Substitutions in a minibinder against a Litoribacter DUF1569 protein

The target is a DUF1569 domain-containing protein from Litoribacter.

Target sequence: MDKQLFQKLKLLQADQKPSFGIMTPQHMVEHLILTLKLSQGKIQVPTIKPTPEALAIKHNIIVEKENIPRGIQAPGTNGTLLPLRYNSLEEAKAELLKAWQQFELYYFQHTDATNVHPFFGELNYSEWKSFHSKHFQHHFSQFDIDFKH

Starting binder sequence: MTEEEAYEEMMKKYKNRYSKLTLKILFRYFEVYVEKVKNGEITLEEAVEYYRYVAIALGVDDPDFIKFMKKLFEKVLK

All the structures and binding effects described here are predicted by computer, and none has been measured.

How does R17K/Y18F/Y53K/A57G rate as a change to the starting binder, which has no reliable placement on the target? Harmful to predicted binding. The mutant cannot be placed reliably either, so no contacts explain the loss, and the starting design stays.

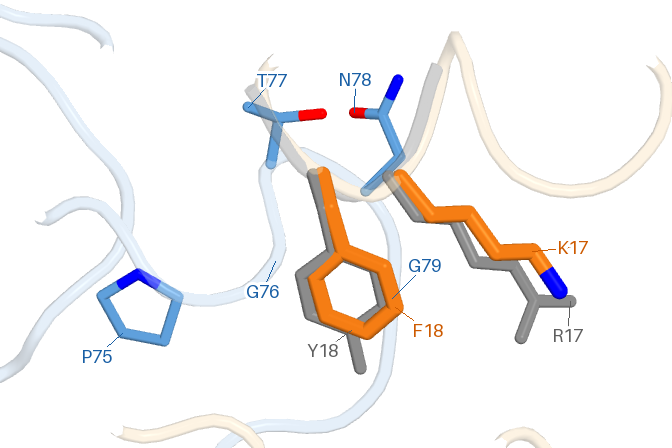
R17K and Y18F in an overlay near target Pro75 to Gly79, with old side chains gray, new ones orange and target residues blue. Each close-up shows one of several predicted models, with close polar atoms joined by dashes; the description keeps to bonds found in a majority of the models.

Does Y33V/Y53L, which trades two binder tyrosines for smaller aliphatic residues, bind more tightly or more loosely than the start? More loosely, by the prediction. With the binding position still uncertain, the cause is unknown, and neither substitution is kept.

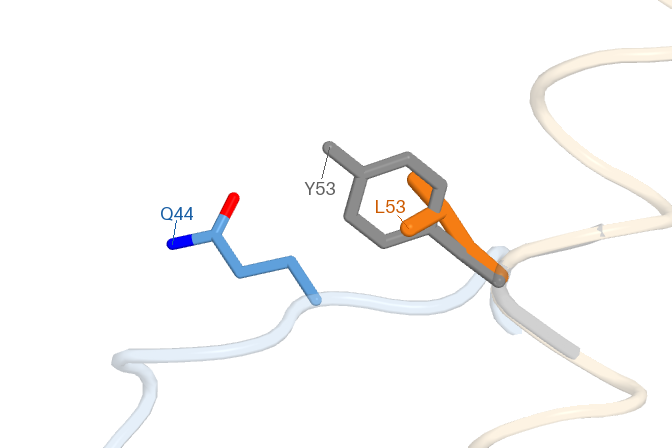
Y53L in an overlay beside target Gln44.

Might E3L/D61E, which alters the binder's first helix and a loop, be expected to bind more poorly? No; it should bind better, and it becomes the best design so far. The binder now takes a defined position, with its Glu61 hydrogen-bonding to target His31 and resting against target Leu82. Binder Leu3 makes no lasting contact. Glutamate reaches one carbon farther than aspartate, which may be what helps, although neither substitution is tested alone.

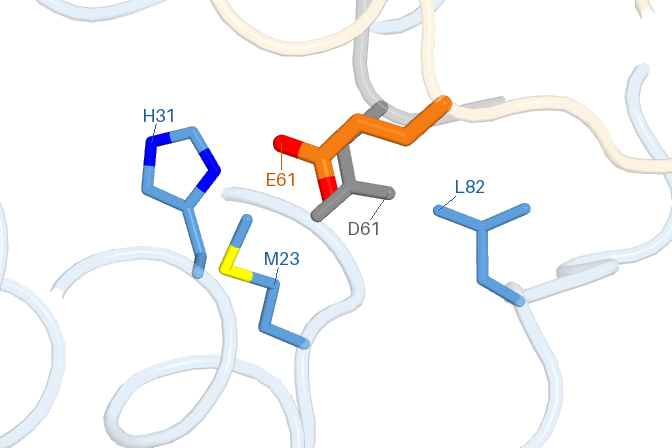
D61E with target Met23, His31 and Leu82.

Binder Asn16 has no steady partner, while binder Tyr50 lies against target Ile43 and Gln44. What is N16A/Y50F likely to do to binding? Next to nothing is expected, and the pair is not kept. Phe50 holds the same contacts, suggesting that the ring suffices without its hydroxyl. A new hydrogen bond from binder Asp64 to target Asn78 brings no evident gain.

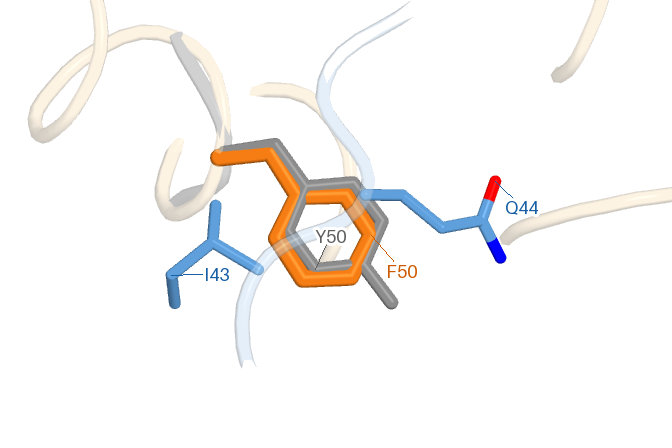
Y50F with target Ile43 and Gln44.

Does R17A/Y29E/Y53F/A57D weaken or strengthen the association? Binder Tyr29 sits among target Val45, Pro46, Ile48 and Pro118, hydrogen-bonding to the backbone of both prolines. Binder Ala57 also meets Pro118, Tyr53 touches target Leu34 and Ile43 and bonds to Arg85, and binder Arg17 grazes target Ala74 and Thr77. The mutant greatly weakens the predicted association and no longer docks reliably. Putting two acids against a nonpolar patch is a plausible cause.

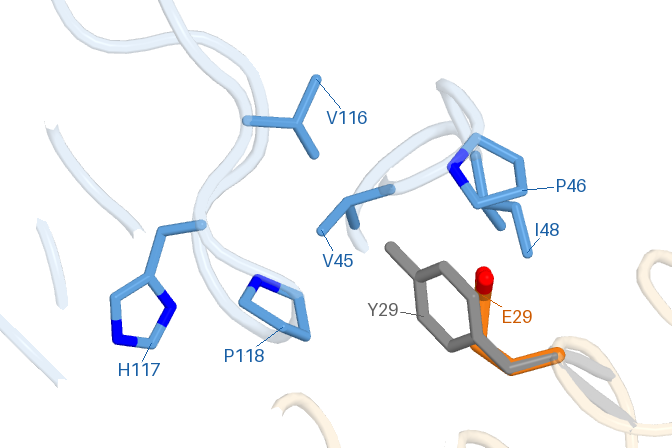
Y29E in an overlay with target Val45, Pro46, Ile48 and Pro118.

How does Y29E/E49N rate, given that it replaces the same tyrosine along with binder Glu49, which forms a salt bridge with target Arg85? Very harmful, the prediction says, and again no dependable complex emerges. The shared Y29E suggests that this surface needs a ring more than a charge, though losing the bridge may contribute.

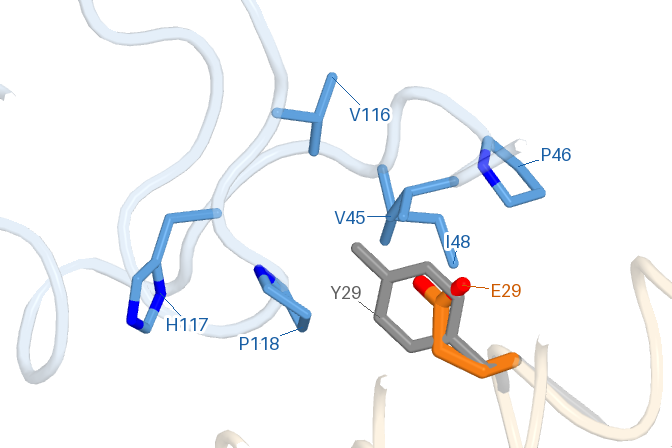
Y29E superimposed near target Val45, Pro46, Ile48 and Val116 to Pro118.

Binder Leu58 rests on target Pro118 and Phe119, and binder Glu61 engages target His31 and Leu82. Would L58E/E61Q bind more tightly or more loosely than the best design so far? Far more loosely, as modelled, with no trustworthy placement. Glutamine can still form hydrogen bonds, so burying a charge in place of leucine seems the likelier cause, but the two effects are not separated.

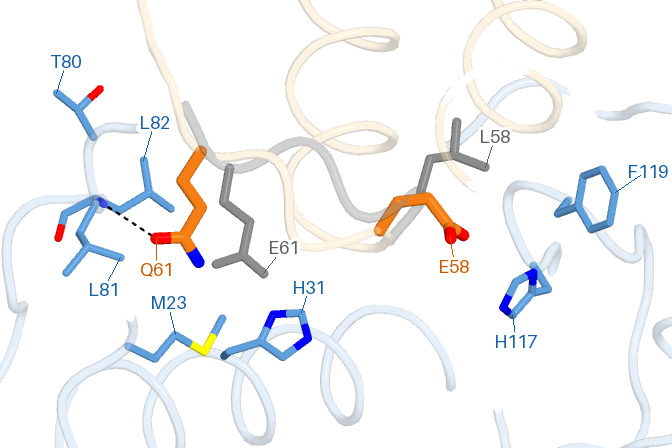
L58E and E61Q with target Met23, His31, Leu82, His117 and Phe119.

Binder Pro63, at the start of the fourth helix, touches target Thr80, Leu81 and Leu82. Might P63L be expected to bind more poorly? No; it is predicted to bind far better, and it is carried forward. Leu63 nestles against Thr80 and Leu82, and its backbone hydrogen-bonds to that of Thr80. Proline lacks a backbone NH and restricts the chain, so replacing it probably allows this pairing.

Nearby, binder Glu61 gains contact with target Met23, and binder Asp64 bonds to target Thr80. These gains apparently outweigh the loss of binder Tyr29's bond to target Pro118, Glu49's bridge to target Arg85 and Tyr50's contact with target Ile43.

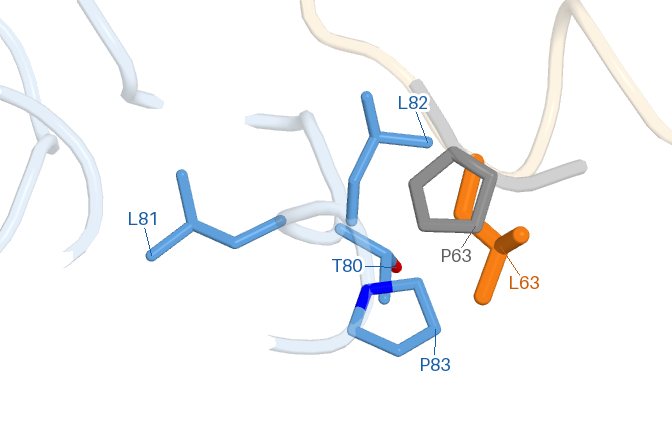
P63L with target Thr80, Leu81, Leu82 and Pro83.

What is D62S likely to do, when binder Asp62 only brushes target Thr80 and Leu82 from its loop? It is expected to diminish binding, so the best design so far stands. Ser62 also makes only glancing contact. The contacts lost with P63L return, but binder Asp64 loses its bond to target Thr80, so the effect may be indirect, through the seating of the loop.

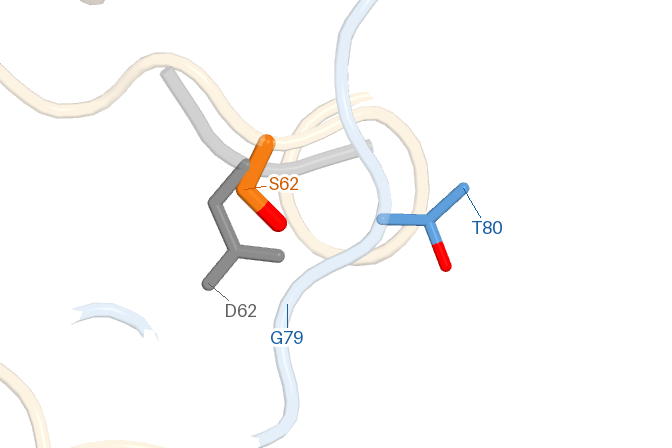
D62S with target Gly79 and Thr80.

Binder Tyr53 lies on target Leu34 and Ile43, and binder Gly59 just reaches target Gln73. Does Y53W/G59L weaken or strengthen the association? It weakens it sharply in the prediction. Trp53 keeps the same partners and Leu59 meets target His31 and His135, so the contacts offer no clear explanation. Tryptophan may be too bulky, or the loop may need glycine's flexibility.

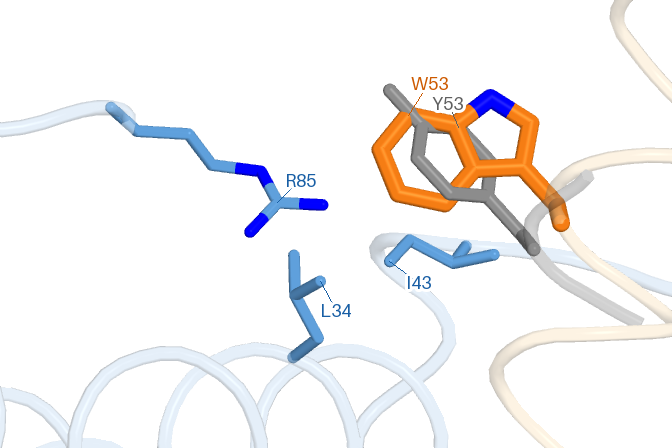
Y53W with target Leu34, Ile43 and Arg85.

How does Y33V/D64A rate, where binder Tyr33 covers target Pro46 and binder Asp64 hydrogen-bonds to target Thr80? Very harmful to computed binding. Val33 and Ala64 scarcely reach those partners. Shortening both side chains probably loosens two separate parts of the interface, though the share of each is unknown.

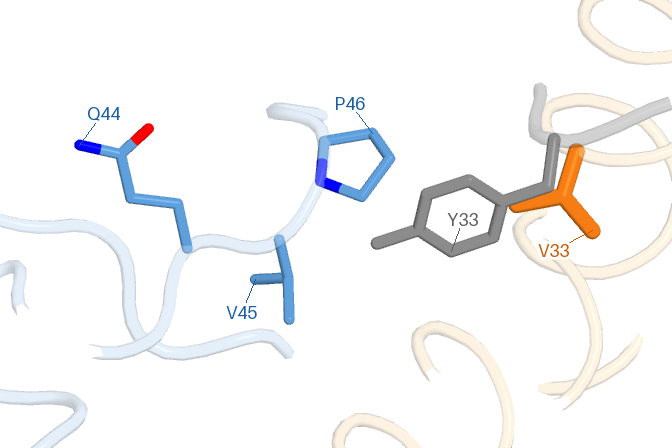
Y33V with target Gln44, Val45 and Pro46.

Would Y33F alone, removing just the hydroxyl from the ring over target Pro46, bind more tightly or more loosely? Neither; it is predicted to bind about as well, and tyrosine stays. Binder Phe33 still covers Pro46, which suggests that the aromatic ring, a common partner for proline, does the useful work.

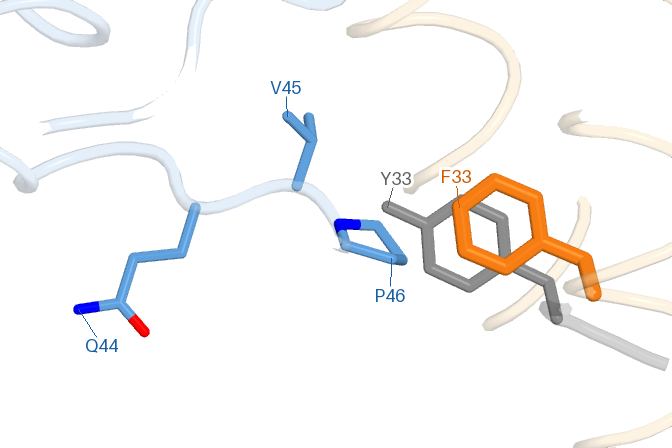
Y33F with target Gln44, Val45 and Pro46.

Might Y33I/G59S/E61F/L63F be expected to bind more poorly? Binder Tyr33 meets target Pro46, Gly59 skims target Gln73, Glu61 touches target Met23 and bonds to His31, and binder Leu63 holds target Thr80 and Leu82. Yes, much poorer binding is expected. Ile33 and Ser59 find no steady partner, while Phe61 touches target Met23, His31 and His139 without the hydrogen bond. Phe63 keeps leucine's contacts. Losing the ring at 33 and the polar group at 61 could account for the drop, but neither is isolated.

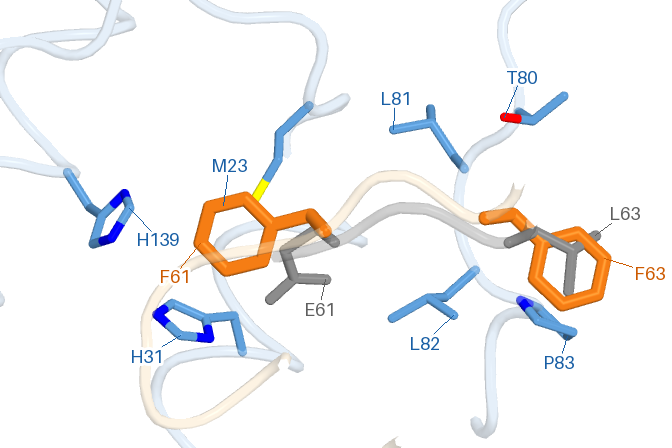
E61F and L63F with target Met23, His31, Thr80, Leu82 and His139.

What is I25M/R28Y/Y29L/A57I likely to do? Binder Ile25, Arg28 and Ala57 touch target Phe119, Ile48 and Pro118 respectively, and binder Tyr29 spans target Pro46, Ile48 and Pro118, bonding to the Pro46 backbone. Predicted binding falls steeply, and the binder shifts on the target. Its Tyr28 finds target Lys49 and Thr51, and its Ile57 adds target Leu38, but its Leu29 makes only faint contact. Binder Leu21 also lets go of target Thr51 and Phe119. The new contacts seem unable to replace the original fit around Tyr29.

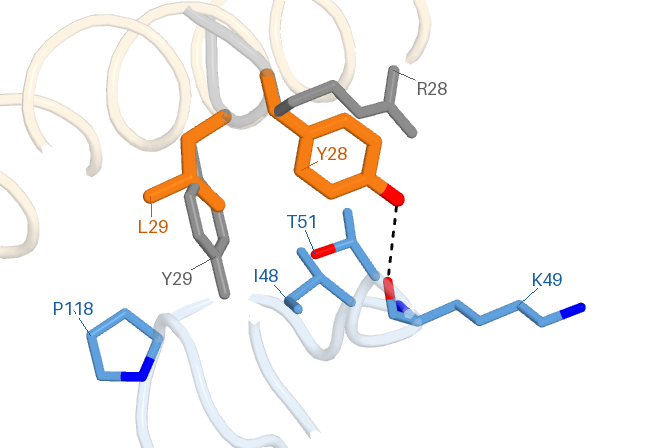
R28Y and Y29L in an overlay with target Ile48, Lys49, Thr51 and Pro118.

Binder Leu63 and Asp64 both bond to target Thr80, and the leucine also touches target Leu82. Does lengthening them with L63M/D64E weaken or strengthen the association? It weakens it greatly, as computed. Yet both bonds survive, Met63 adds target Pro83, and binder Glu49 regains its bridge to target Arg85. The contacts do not explain this result; longer, more flexible side chains may cost more to hold in place.

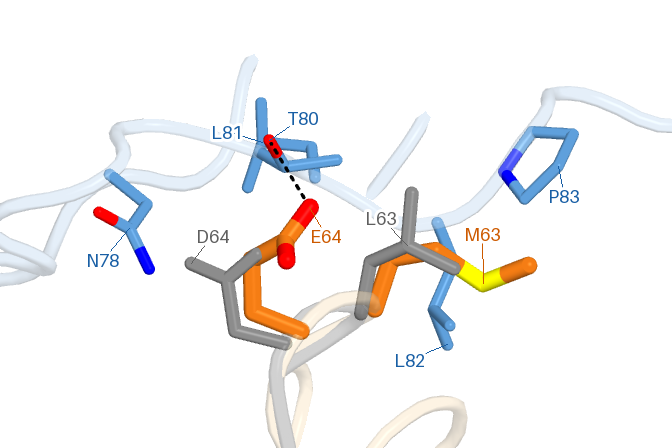
L63M and D64E with target Asn78, Thr80, Leu82 and Pro83.

How does Y53F rate, at the binder ring that lies against target Leu34 and Ile43? Neutral, according to the prediction, and it is not adopted. Phe53 preserves both contacts, so the hydroxyl appears dispensable in this design.

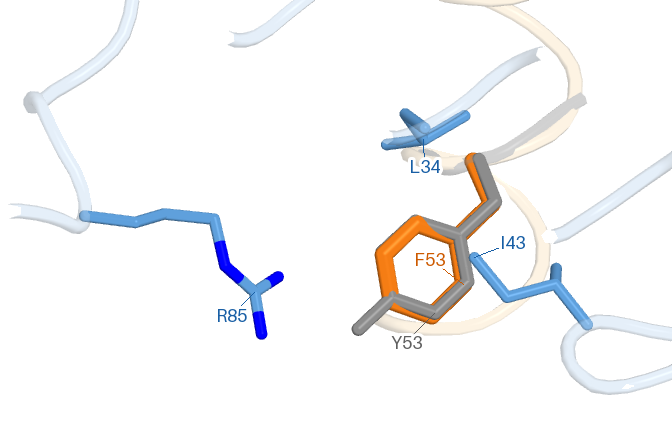
Y53F with target Leu34, Ile43 and Arg85.

Would T22I/V32A/Y53D/D62S bind more tightly or more loosely than the best design so far? Binder Thr22 grazes target Phe119, Val32 meets target Pro46, Tyr53 lies on target Leu34 and Ile43, and binder Asp62 brushes target Thr80 and Leu82. More tightly, by the prediction, and all four substitutions are carried forward.

Binder Ile22 now sits against Phe119, and binder Asp53 keeps the tyrosine's neighbors while forming a salt bridge with target Arg85. Ala32 and Ser62 touch what their predecessors did. Elsewhere, binder Ile66 gains target Leu82, Tyr29 moves its hydrogen bond from target Pro46 to Pro118, and binder Asp64 loses its bond to target Thr80. Better nonpolar cover and the charge pair are plausible reasons, though neither is isolated. D62S was unfavorable alone and may simply be carried by the others.

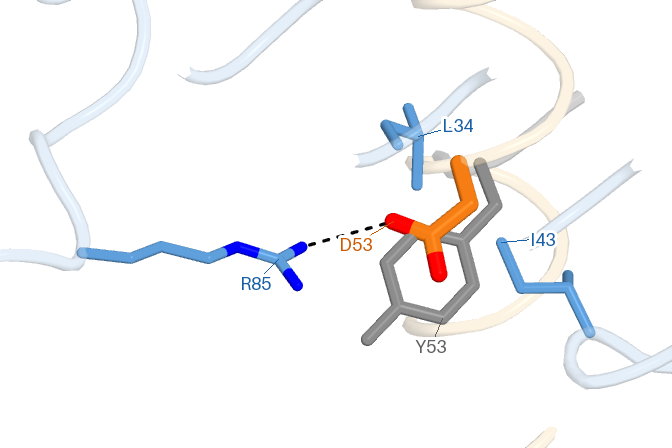
Y53D with target Leu34, Ile43 and Arg85.

Binder Ser19 has no lasting contact, while binder Asp53 pairs with target Arg85 beside Leu34 and Ile43. Might S19P/D53K be expected to bind more poorly? Yes, poorer binding is expected. Lys53 keeps the nonpolar contacts but brings a positive charge close to Arg85, and binder Ile66 loses target Leu82. Repulsion is a reasonable inference, although proline could also disturb the loop at 19.

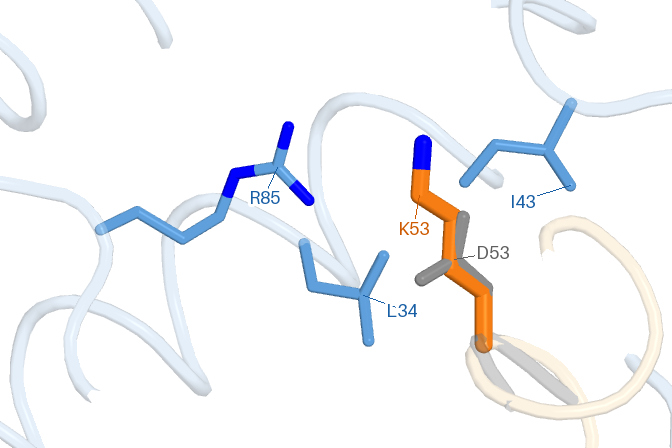
D53K with target Leu34, Ile43 and Arg85.

What is R17Q/L21E/V60I/E61A likely to do? Binder Arg17 and Glu61 hydrogen-bond to target Thr77 and His31 respectively, binder Leu21 rests on target Thr51 and Phe119, and binder Val60 has no steady partner. The mutant is predicted to diminish binding and is set aside. Gln17 and Ala61 make backbone bonds to target Ala74 and Leu82 instead, Ala61 touches the target's Ile22, and binder Ile60 skims Leu82. Binder Glu21 gives up leucine's contacts and lies near target Glu53. That meeting of like charges and the lost bond to His31 may both contribute.

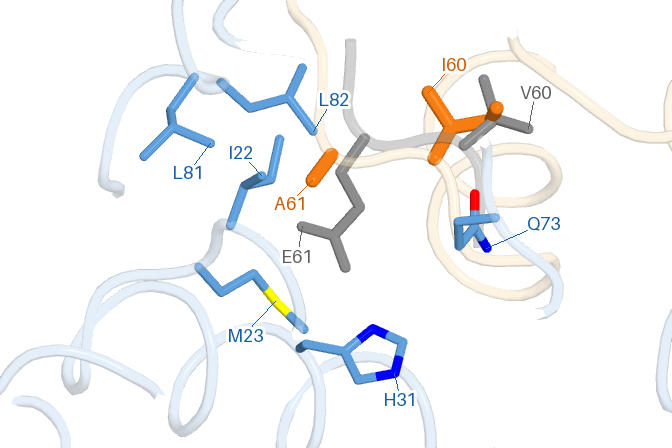
V60I and E61A with target Ile22, Met23, His31, Gln73 and Leu82.

Which design is best overall? It is the one carrying E3L/T22I/V32A/Y53D/D61E/D62S/P63L, which has a confidently modelled interface and is predicted to bind far better than the start.

Final binder sequence: MTLEEAYEEMMKKYKNRYSKLILKILFRYFEAYVEKVKNGEITLEEAVEYYRDVAIALGVESLDFIKFMKKLFEKVLK

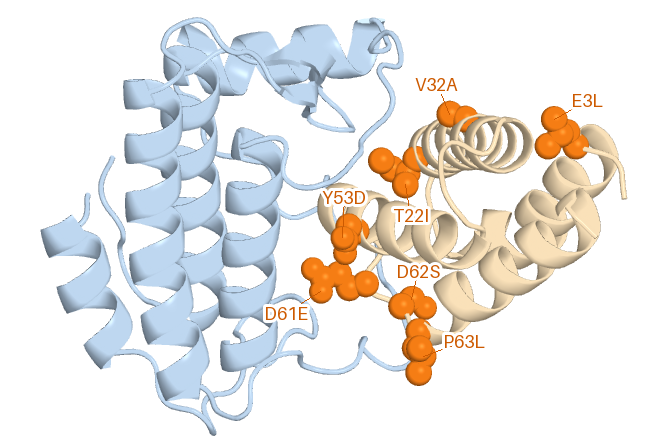
The whole final complex, with the target pale blue, the binder pale orange and side chains that differ from the start as orange spheres.

What, then, does this target want from a binder? The predictions favor nonpolar cover for target Val45, Pro46, Ile48, Pro118 and Phe119. The binder supplies it with tyrosine at 29, whose hydroxyl can reach the target backbone, an aromatic ring at 33, aliphatic side chains at 21, 22, 25 and 58, and a small alanine at 57. Phenylalanine serves about as well as tyrosine at 33 and 50. The clearest single gain comes from leucine in place of proline at 63, pairing with the backbone of target Thr80 and touching Leu82. Acids are favored where they have partners, with binder Glu61 at target His31 and binder Asp53 at target Arg85, though tyrosine or phenylalanine also fits at 53.

The predictions disfavor mutants with acids at binder positions 21, 29, 57 or 58, lysine at 53, no ring at 29 or 33, or replacements for Gly59 or Asp64. Those warnings come from combined substitutions, so each is tentative. Extra contacts alone are a poor guide, since several mutants gain them and are still predicted to bind worse.